Side-chain changes in a minibinder against FlgC

The binder covers a mostly helical surface of FlgC, a flagellar basal-body rod protein from Vibrionaceae, where nonpolar side chains lie alongside polar and charged ones. All structures here are models, and each outcome comes from a computed assessment of the interface, not a binding measurement.

Target sequence: MSILDGMNAATTAMNAQAHRLNAVAGNIANLNTVASSPEQAHKARLVEFKTIYQGEAQTVAVSNIVESTAPNRPIFDPTNPLADEKGYVYASNVNREEQMADLISAQQSYEANAQVAKTLKNLAITSIKSIKSNQ

Starting binder, 72 residues: NSDMKLPPDIQVLVLFAKIDGIGPEVEKKVEEFREKNKDKDPDELLEASNKFAKELIKILAKYAEEKEEEEE

Predicted starting complex, target first:
């Protein structure tokens, strides 16, 4: 495995985790929103990953963004302007604790890959200096 | 400089803080972080922001624990 392949794998994984963080952001921004129907209610957006390779370096990339199939729970709130004819609004299906866990996992993966990239960058710099010395 | 963009994890943690009702307190800490770290190089900034993100996670966890105790 080359230094470049390792750096590319680490940065690819960092980008994948940034996409996961963006999905969490959108979900949390909609945690408390309601809609006039279950179909219009916010569905949590979930990022799916796939394993890919940069040479022999294994890493991850985003493969798909899907919607959670959890139900959008009805709430009786007949004075709400969005309430349907029966007086119901429909909540997002975002679970705050699941999103916090996803944030923590994404942050840890991002940090680990950033450290790998930093280490490989420093190794590359040292190798260049050694080549110039043997000139 | 004041144009430093926040790492994505810190941006999301601010959203959690707003949901939990401690948005102003956390945003103040974020601005202090930006000022303390505006002149750091990328490697030093990465280290500082990782420590700060972990600190914010602890603040959010502590607040959630305290609120649960108050609700009996």

1. The first candidate made two binder changes, Asp9Ala in helix 1 and Ala64Arg in helix 3. The starting design had no reliable docked position, so their earlier contacts were unknown. The result was a large predicted gain, and both were kept. Ala9 packed against target Leu21 and Gln107, while Arg64 formed a salt bridge with target Glu97 and lay against the like-charged target Arg96. Removing a charge beside a leucine and adding an ion pair could each have helped.

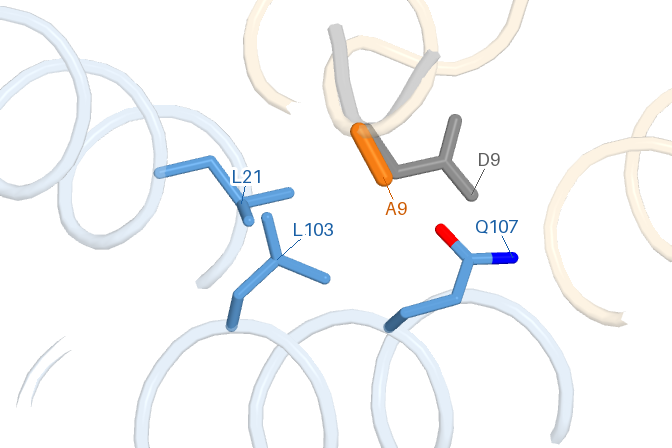
Asp9Ala near target Leu21, Leu103 and Gln107, with the old side chain gray, the new one orange and target residues blue. Here and below, any dashes link polar atoms that lie close in one sampled model; a bond that most other predictions lack is treated as absent in the text.

2. Pro8Ile and Leu13Met both altered helix 1, where the proline touched target Ala18, Leu21 and Tyr110 and the leucine touched target Leu103. The pair was expected to reduce affinity and was dropped. Met13 still met Leu103, but Ile8 traded Ala18 and Tyr110 for target Asn22. Binder Ala9 and Val12 also lost contacts, suggesting a less snug helix.

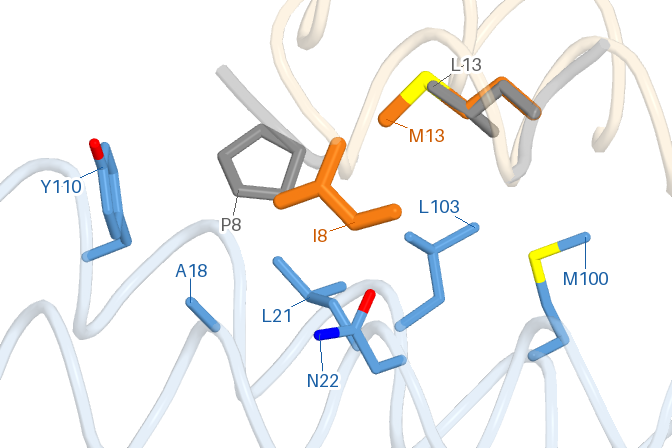
Pro8Ile and Leu13Met with target Ala18, Leu21, Asn22, Leu103 and Tyr110.

3. Ile19Val shortened a helix 1 side chain resting on target Leu31, and Ala61Leu enlarged a helix 3 residue with no consistent contact. Together they were expected to enhance affinity, and this became the best design so far. Val19 retained Leu31, Leu61 grazed target Met100 and Ile104, and binder Leu60 now packed on Met100. Better nonpolar coverage is plausible, though neither change could be credited alone.

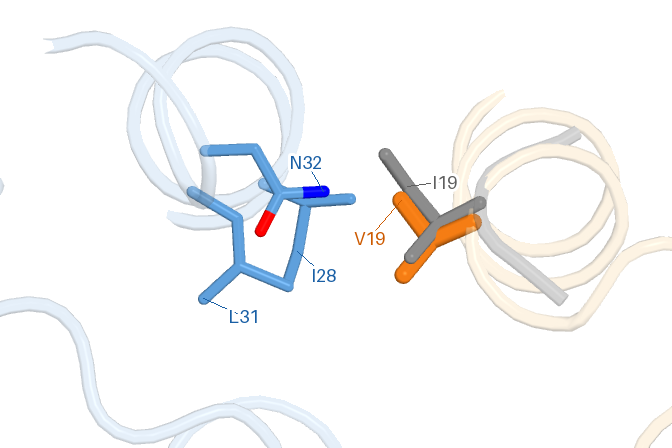
Ile19Val beside target Ile28, Leu31 and Asn32.

4. Pro8Ser replaced the ring lying against target Ala18, Leu21 and Tyr110, while Leu61Pro replaced the leucine at the edge of target Met100 and Ile104. A large predicted loss followed. Neither new residue held a steady contact. Serine offers little nonpolar surface, and a proline within helix 3 may have disrupted backbone hydrogen bonding.

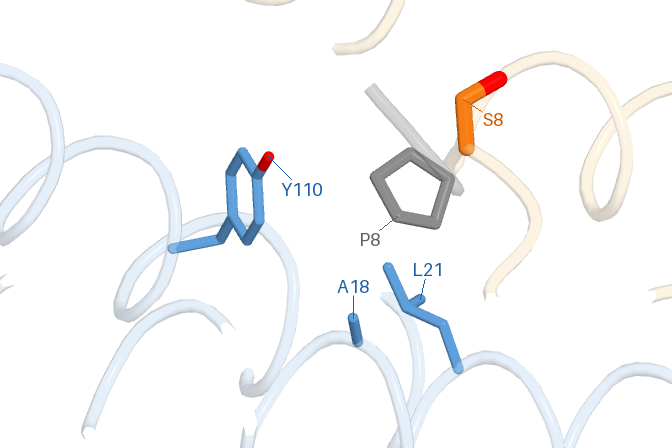
Pro8Ser with target Ala18, Leu21 and Tyr110.

5. Leu15Met changed a helix 1 contact with target Ala25. It came with Asn50Asp in helix 3, where the asparagine hydrogen-bonded to target Gln107 and touched target Glu111. Predicted affinity was essentially unchanged, and neither was adopted. Met15 additionally reached target Ala29, while Asp50 lost the hydrogen bond and put negative charge beside Glu111, whose salt bridge with binder Lys54 disappeared. The effects may have been small or offsetting.

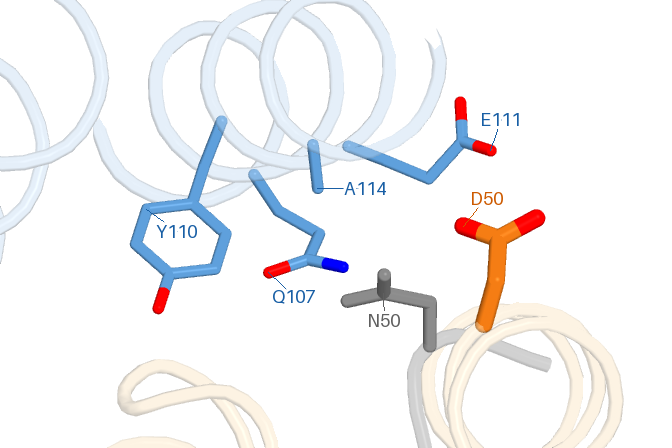
Asn50Asp among target Gln107, Tyr110, Glu111 and Ala114.

6. Val12Thr put a hydroxyl on a helix 1 residue surrounded by target Leu21, Val24, Ala25 and Leu103. Arg64Leu replaced the arginine that met target Arg96 and Glu97. This candidate was expected to reduce affinity sharply. Thr12 hydrogen-bonded to the Leu21 backbone instead of packing on that residue, and Leu64 only brushed the arginine's partners. Burying a polar group and losing the salt bridge were both possible costs.

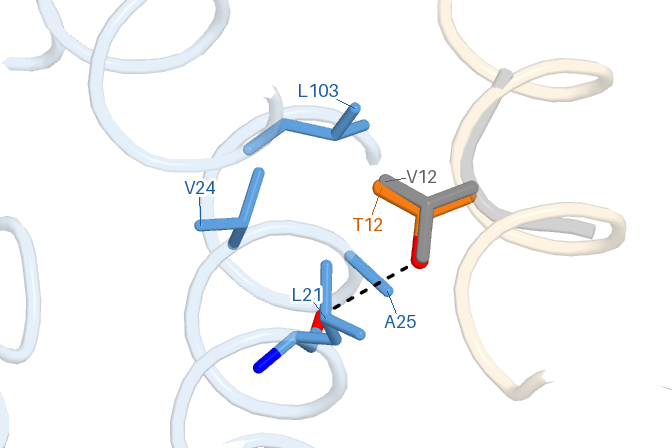
Val12Thr amid target Leu21, Val24, Ala25 and Leu103.

7. Pro8Trp and Ala9Thr enlarged neighbors that together covered target Ala18, Leu21, Gln107 and Tyr110. The predicted loss was large. Trp8 missed Tyr110, and Thr9 gained a hydrogen bond to Gln107 but left Leu21. Despite their added size, the two covered less of this patch, perhaps because it suits compact residues.

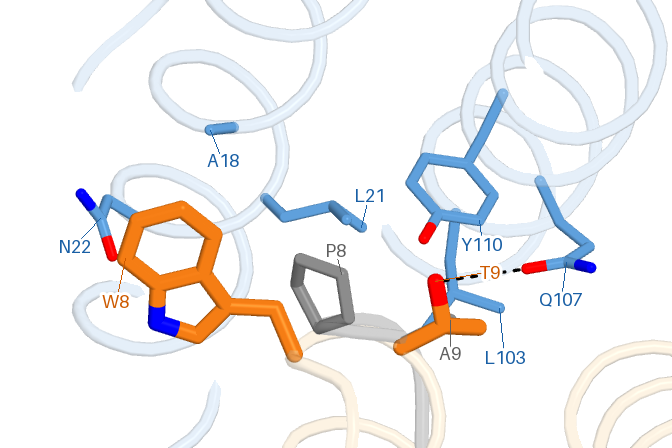
Pro8Trp and Ala9Thr near target Ala18, Leu21, Gln107 and Tyr110.

8. Pro8Leu was paired with Arg64Trp, altering the contacts with target Ala18, Leu21 and Tyr110 and with target Arg96 and Glu97, respectively. The models indicated a large loss. Leu8 kept Ala18 and Leu21 but not Tyr110. Trp64 spread across Arg96, Glu97 and target Met100, but could form no salt bridge. Extra bulk apparently did not replace what was given up.

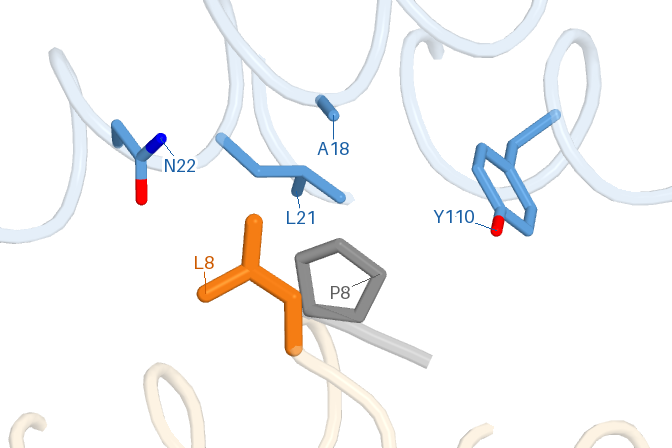
Pro8Leu with target Ala18, Leu21, Asn22 and Tyr110.

9. Leu15Trp and Asp20Tyr placed aromatics on helix 1, where the leucine touched target Ala25 and the aspartate formed a salt bridge with target Arg96. Affinity was expected to fall steeply. Trp15 shifted to target Ile28 and Ala29, and Tyr20 packed on Arg96 and target Met100 without the ion pair. Binder Phe16 lost touch with target Val24 and Arg96, so the rings may also have displaced their neighbor.

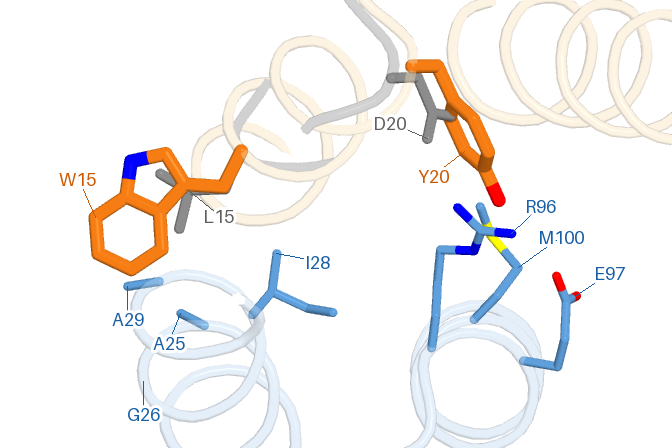
Leu15Trp and Asp20Tyr near target Ala25, Ile28, Ala29, Arg96 and Met100.

10. Phe16Tyr added a hydroxyl to the helix 1 ring nestled among target Val24, Ile28, Arg96, Gln99, Met100 and Leu103. Asn50Asp again replaced the hydrogen-bond partner of target Gln107. The outcome was a large predicted loss. Tyr16 hydrogen-bonded to the backbone of Arg96 and Met100 but lost Val24, and Asp50 again sat by target Glu111. Since Asn50Asp had appeared in the neutral candidate 5, suspicion fell on the hydroxyl, although the accompanying changes differed.

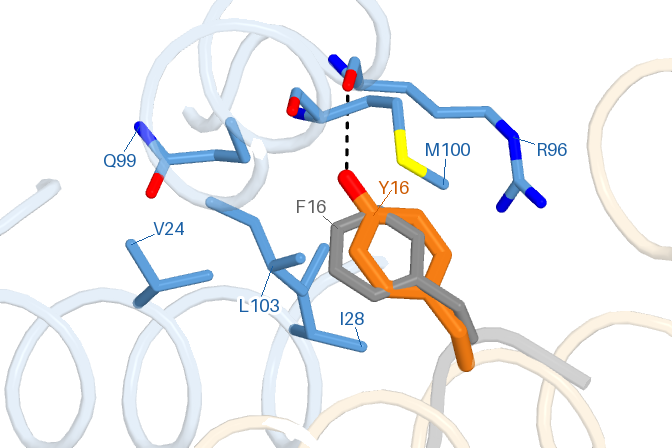
Phe16Tyr among target Val24, Ile28, Arg96, Gln99, Met100 and Leu103.

11. Ile57Val trimmed a helix 3 residue resting on target Leu103 and Ile104, while Arg64Lys kept the positive charge facing target Glu97. The pair was expected to reduce affinity greatly. Val57 reached only Ile104. Lys64 preserved the salt bridge but stopped packing on target Arg96. Retaining that charge was therefore not enough, and thinner packing at either site may have mattered.

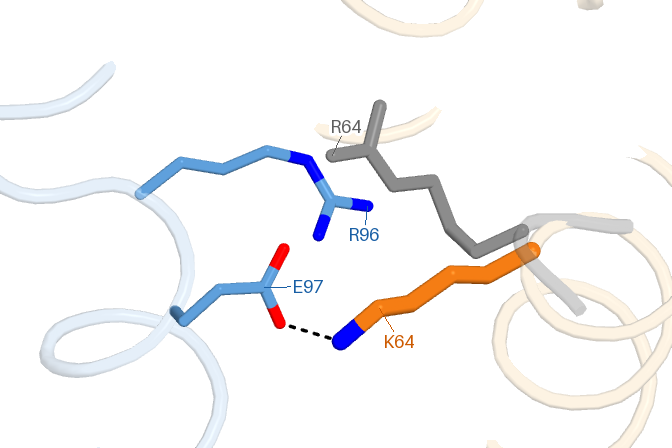
Arg64Lys beside target Arg96 and Glu97.

12. Leu60Phe enlarged a helix 3 contact with target Met100, and Arg64Ile replaced the side chain spanning target Arg96 and Glu97. This brought a large predicted loss. Phe60 stayed on Met100, and Ile64 touched only Arg96. The missing salt bridge may have contributed, as new packing by binder Lys54, Ile57 and Leu61 did not rescue the candidate.

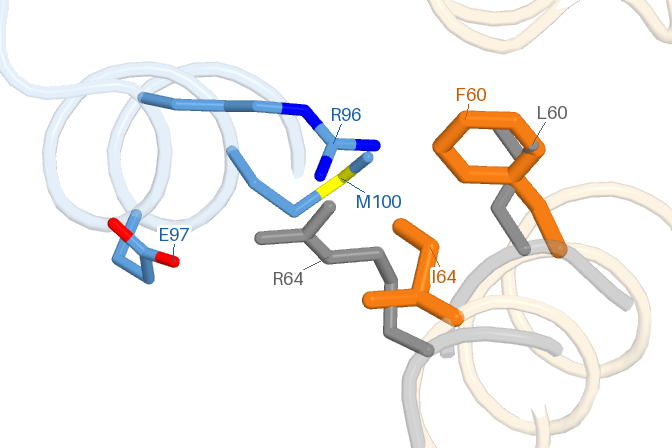
Arg64Ile and Leu60Phe with target Arg96, Glu97 and Met100.

13. Leu15Ile altered the contact with target Ala25, and Phe16Lys replaced the ring seated between target Val24, Ile28, Met100 and Leu103. The predicted loss was severe, and the binder could no longer be placed reliably. There were no contacts to interpret, but burying a charge in that largely nonpolar pocket would probably be costly.

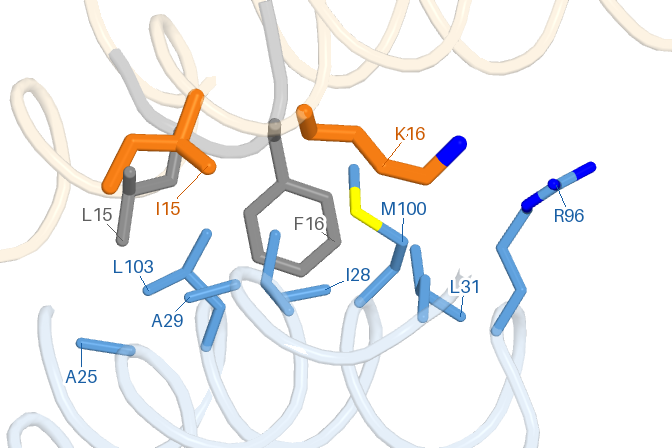
Phe16Lys and Leu15Ile near target Ala25, Ile28, Met100 and Leu103.

14. Pro8Val changed the residue on target Ala18, Leu21 and Tyr110, while Leu61Arg charged a position skimming target Met100 and Ile104. The candidate registered a predicted loss. Val8 kept only Leu21, and Arg61 just reached Ile104. Like the other replacements for Pro8, valine missed Tyr110, suggesting that proline's ring fits this patch particularly well.

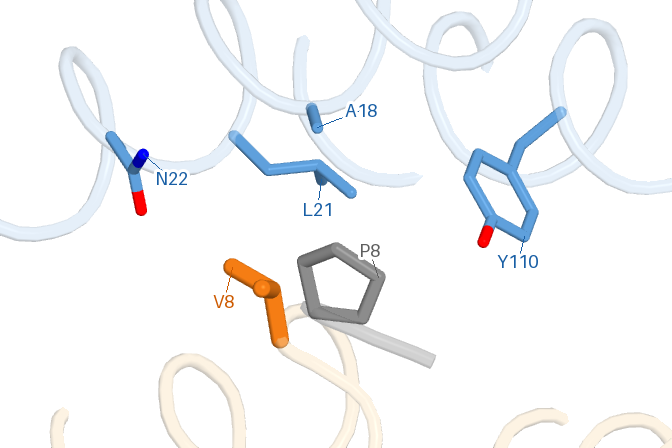
Pro8Val with target Ala18, Leu21, Asn22 and Tyr110.

15. Leu15Phe enlarged the residue on target Ala25, and Asn50Arg lengthened the one meeting target Gln107 and Glu111. They were expected to reduce affinity substantially. No dependable docked arrangement emerged, so contacts could not explain the result. Arginine might have complemented Glu111, but crowding at either position was possible.

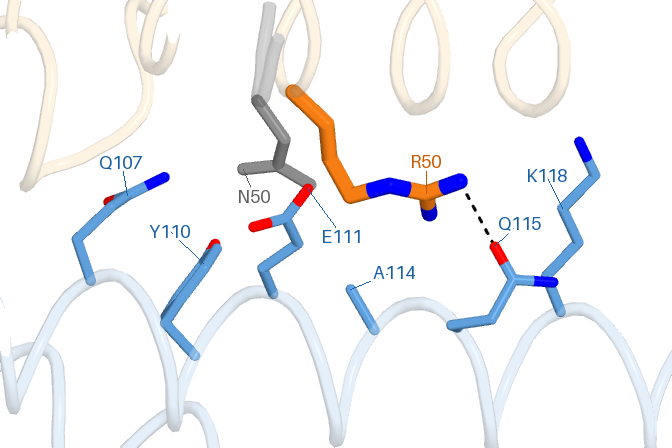
Asn50Arg near target Gln107, Tyr110, Glu111 and Ala114.

16. Ala9Phe put a ring where a methyl group touched target Leu21 and Gln107, and Arg64Met removed the charge facing target Arg96 and Glu97. A large loss was predicted. Phe9 added target Tyr110, but binder Pro7 lost that contact and Pro8 left target Ala18 and Leu21, as though wedged away. Met64 packed on Arg96, Glu97 and target Met100 without a salt bridge.

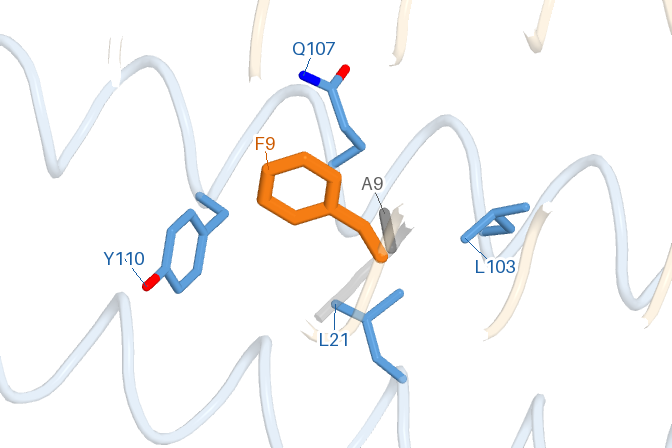
Ala9Phe with target Leu21, Leu103, Gln107 and Tyr110.

Candidate 3 was the best overall, carrying Asp9Ala, Ile19Val, Ala61Leu and Ala64Arg. It had a confidently modelled interface and a large predicted gain over the start.

Final binder: NSDMKLPPAIQVLVLFAKVDGIGPEVEKKVEEFREKNKDKDPDELLEASNKFAKELIKILLKYREEKEEEEE

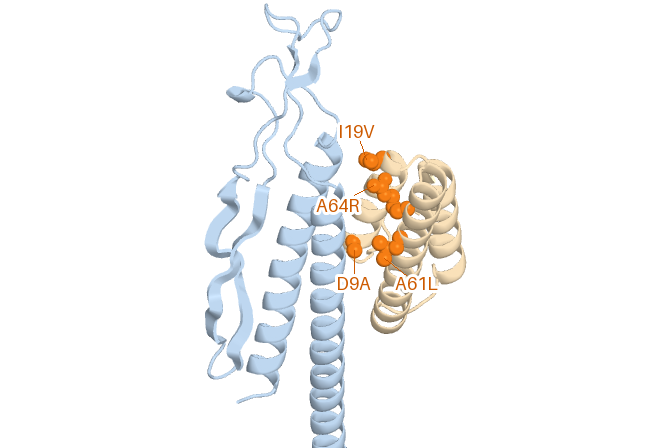
The final complex, with the target pale blue, the binder pale orange and side chains that differ from the start as orange spheres.

Because changes always came in pairs, preferences at single positions remain inferences. On binder helix 1, the predictions favored compact Pro8 and Ala9 against the target's Leu21 patch, nonpolar Val12 beside them, and Phe16 in the pocket lined by target Val24, Ile28, Met100 and Leu103. Binder Leu13, Leu15 and Val19 extended this nonpolar face, while Ile57 and Leu60 on helix 3 covered target Leu103, Ile104 and Met100, with Leu61 at the margin.

Around that core, the favored design matched charges: binder Asp20 with target Arg96, Arg64 with Glu97, Lys54 with Glu111, Glu47 with Lys118, and Asp43 with Lys121. Of these binder positions, only 20 and 64 were varied. Binder Asn50 hydrogen-bonded to target Gln107, though one candidate tolerated losing that bond.

The predictions argued against replacing binder Pro8 or Arg64, enlarging Ala9, shortening Ile57, placing aromatics at 15 or 20, adding polar groups at 12 or 16, and putting proline inside helix 3. They favored close nonpolar fit bordered by salt bridges over extra bulk or extra hydrogen bonds.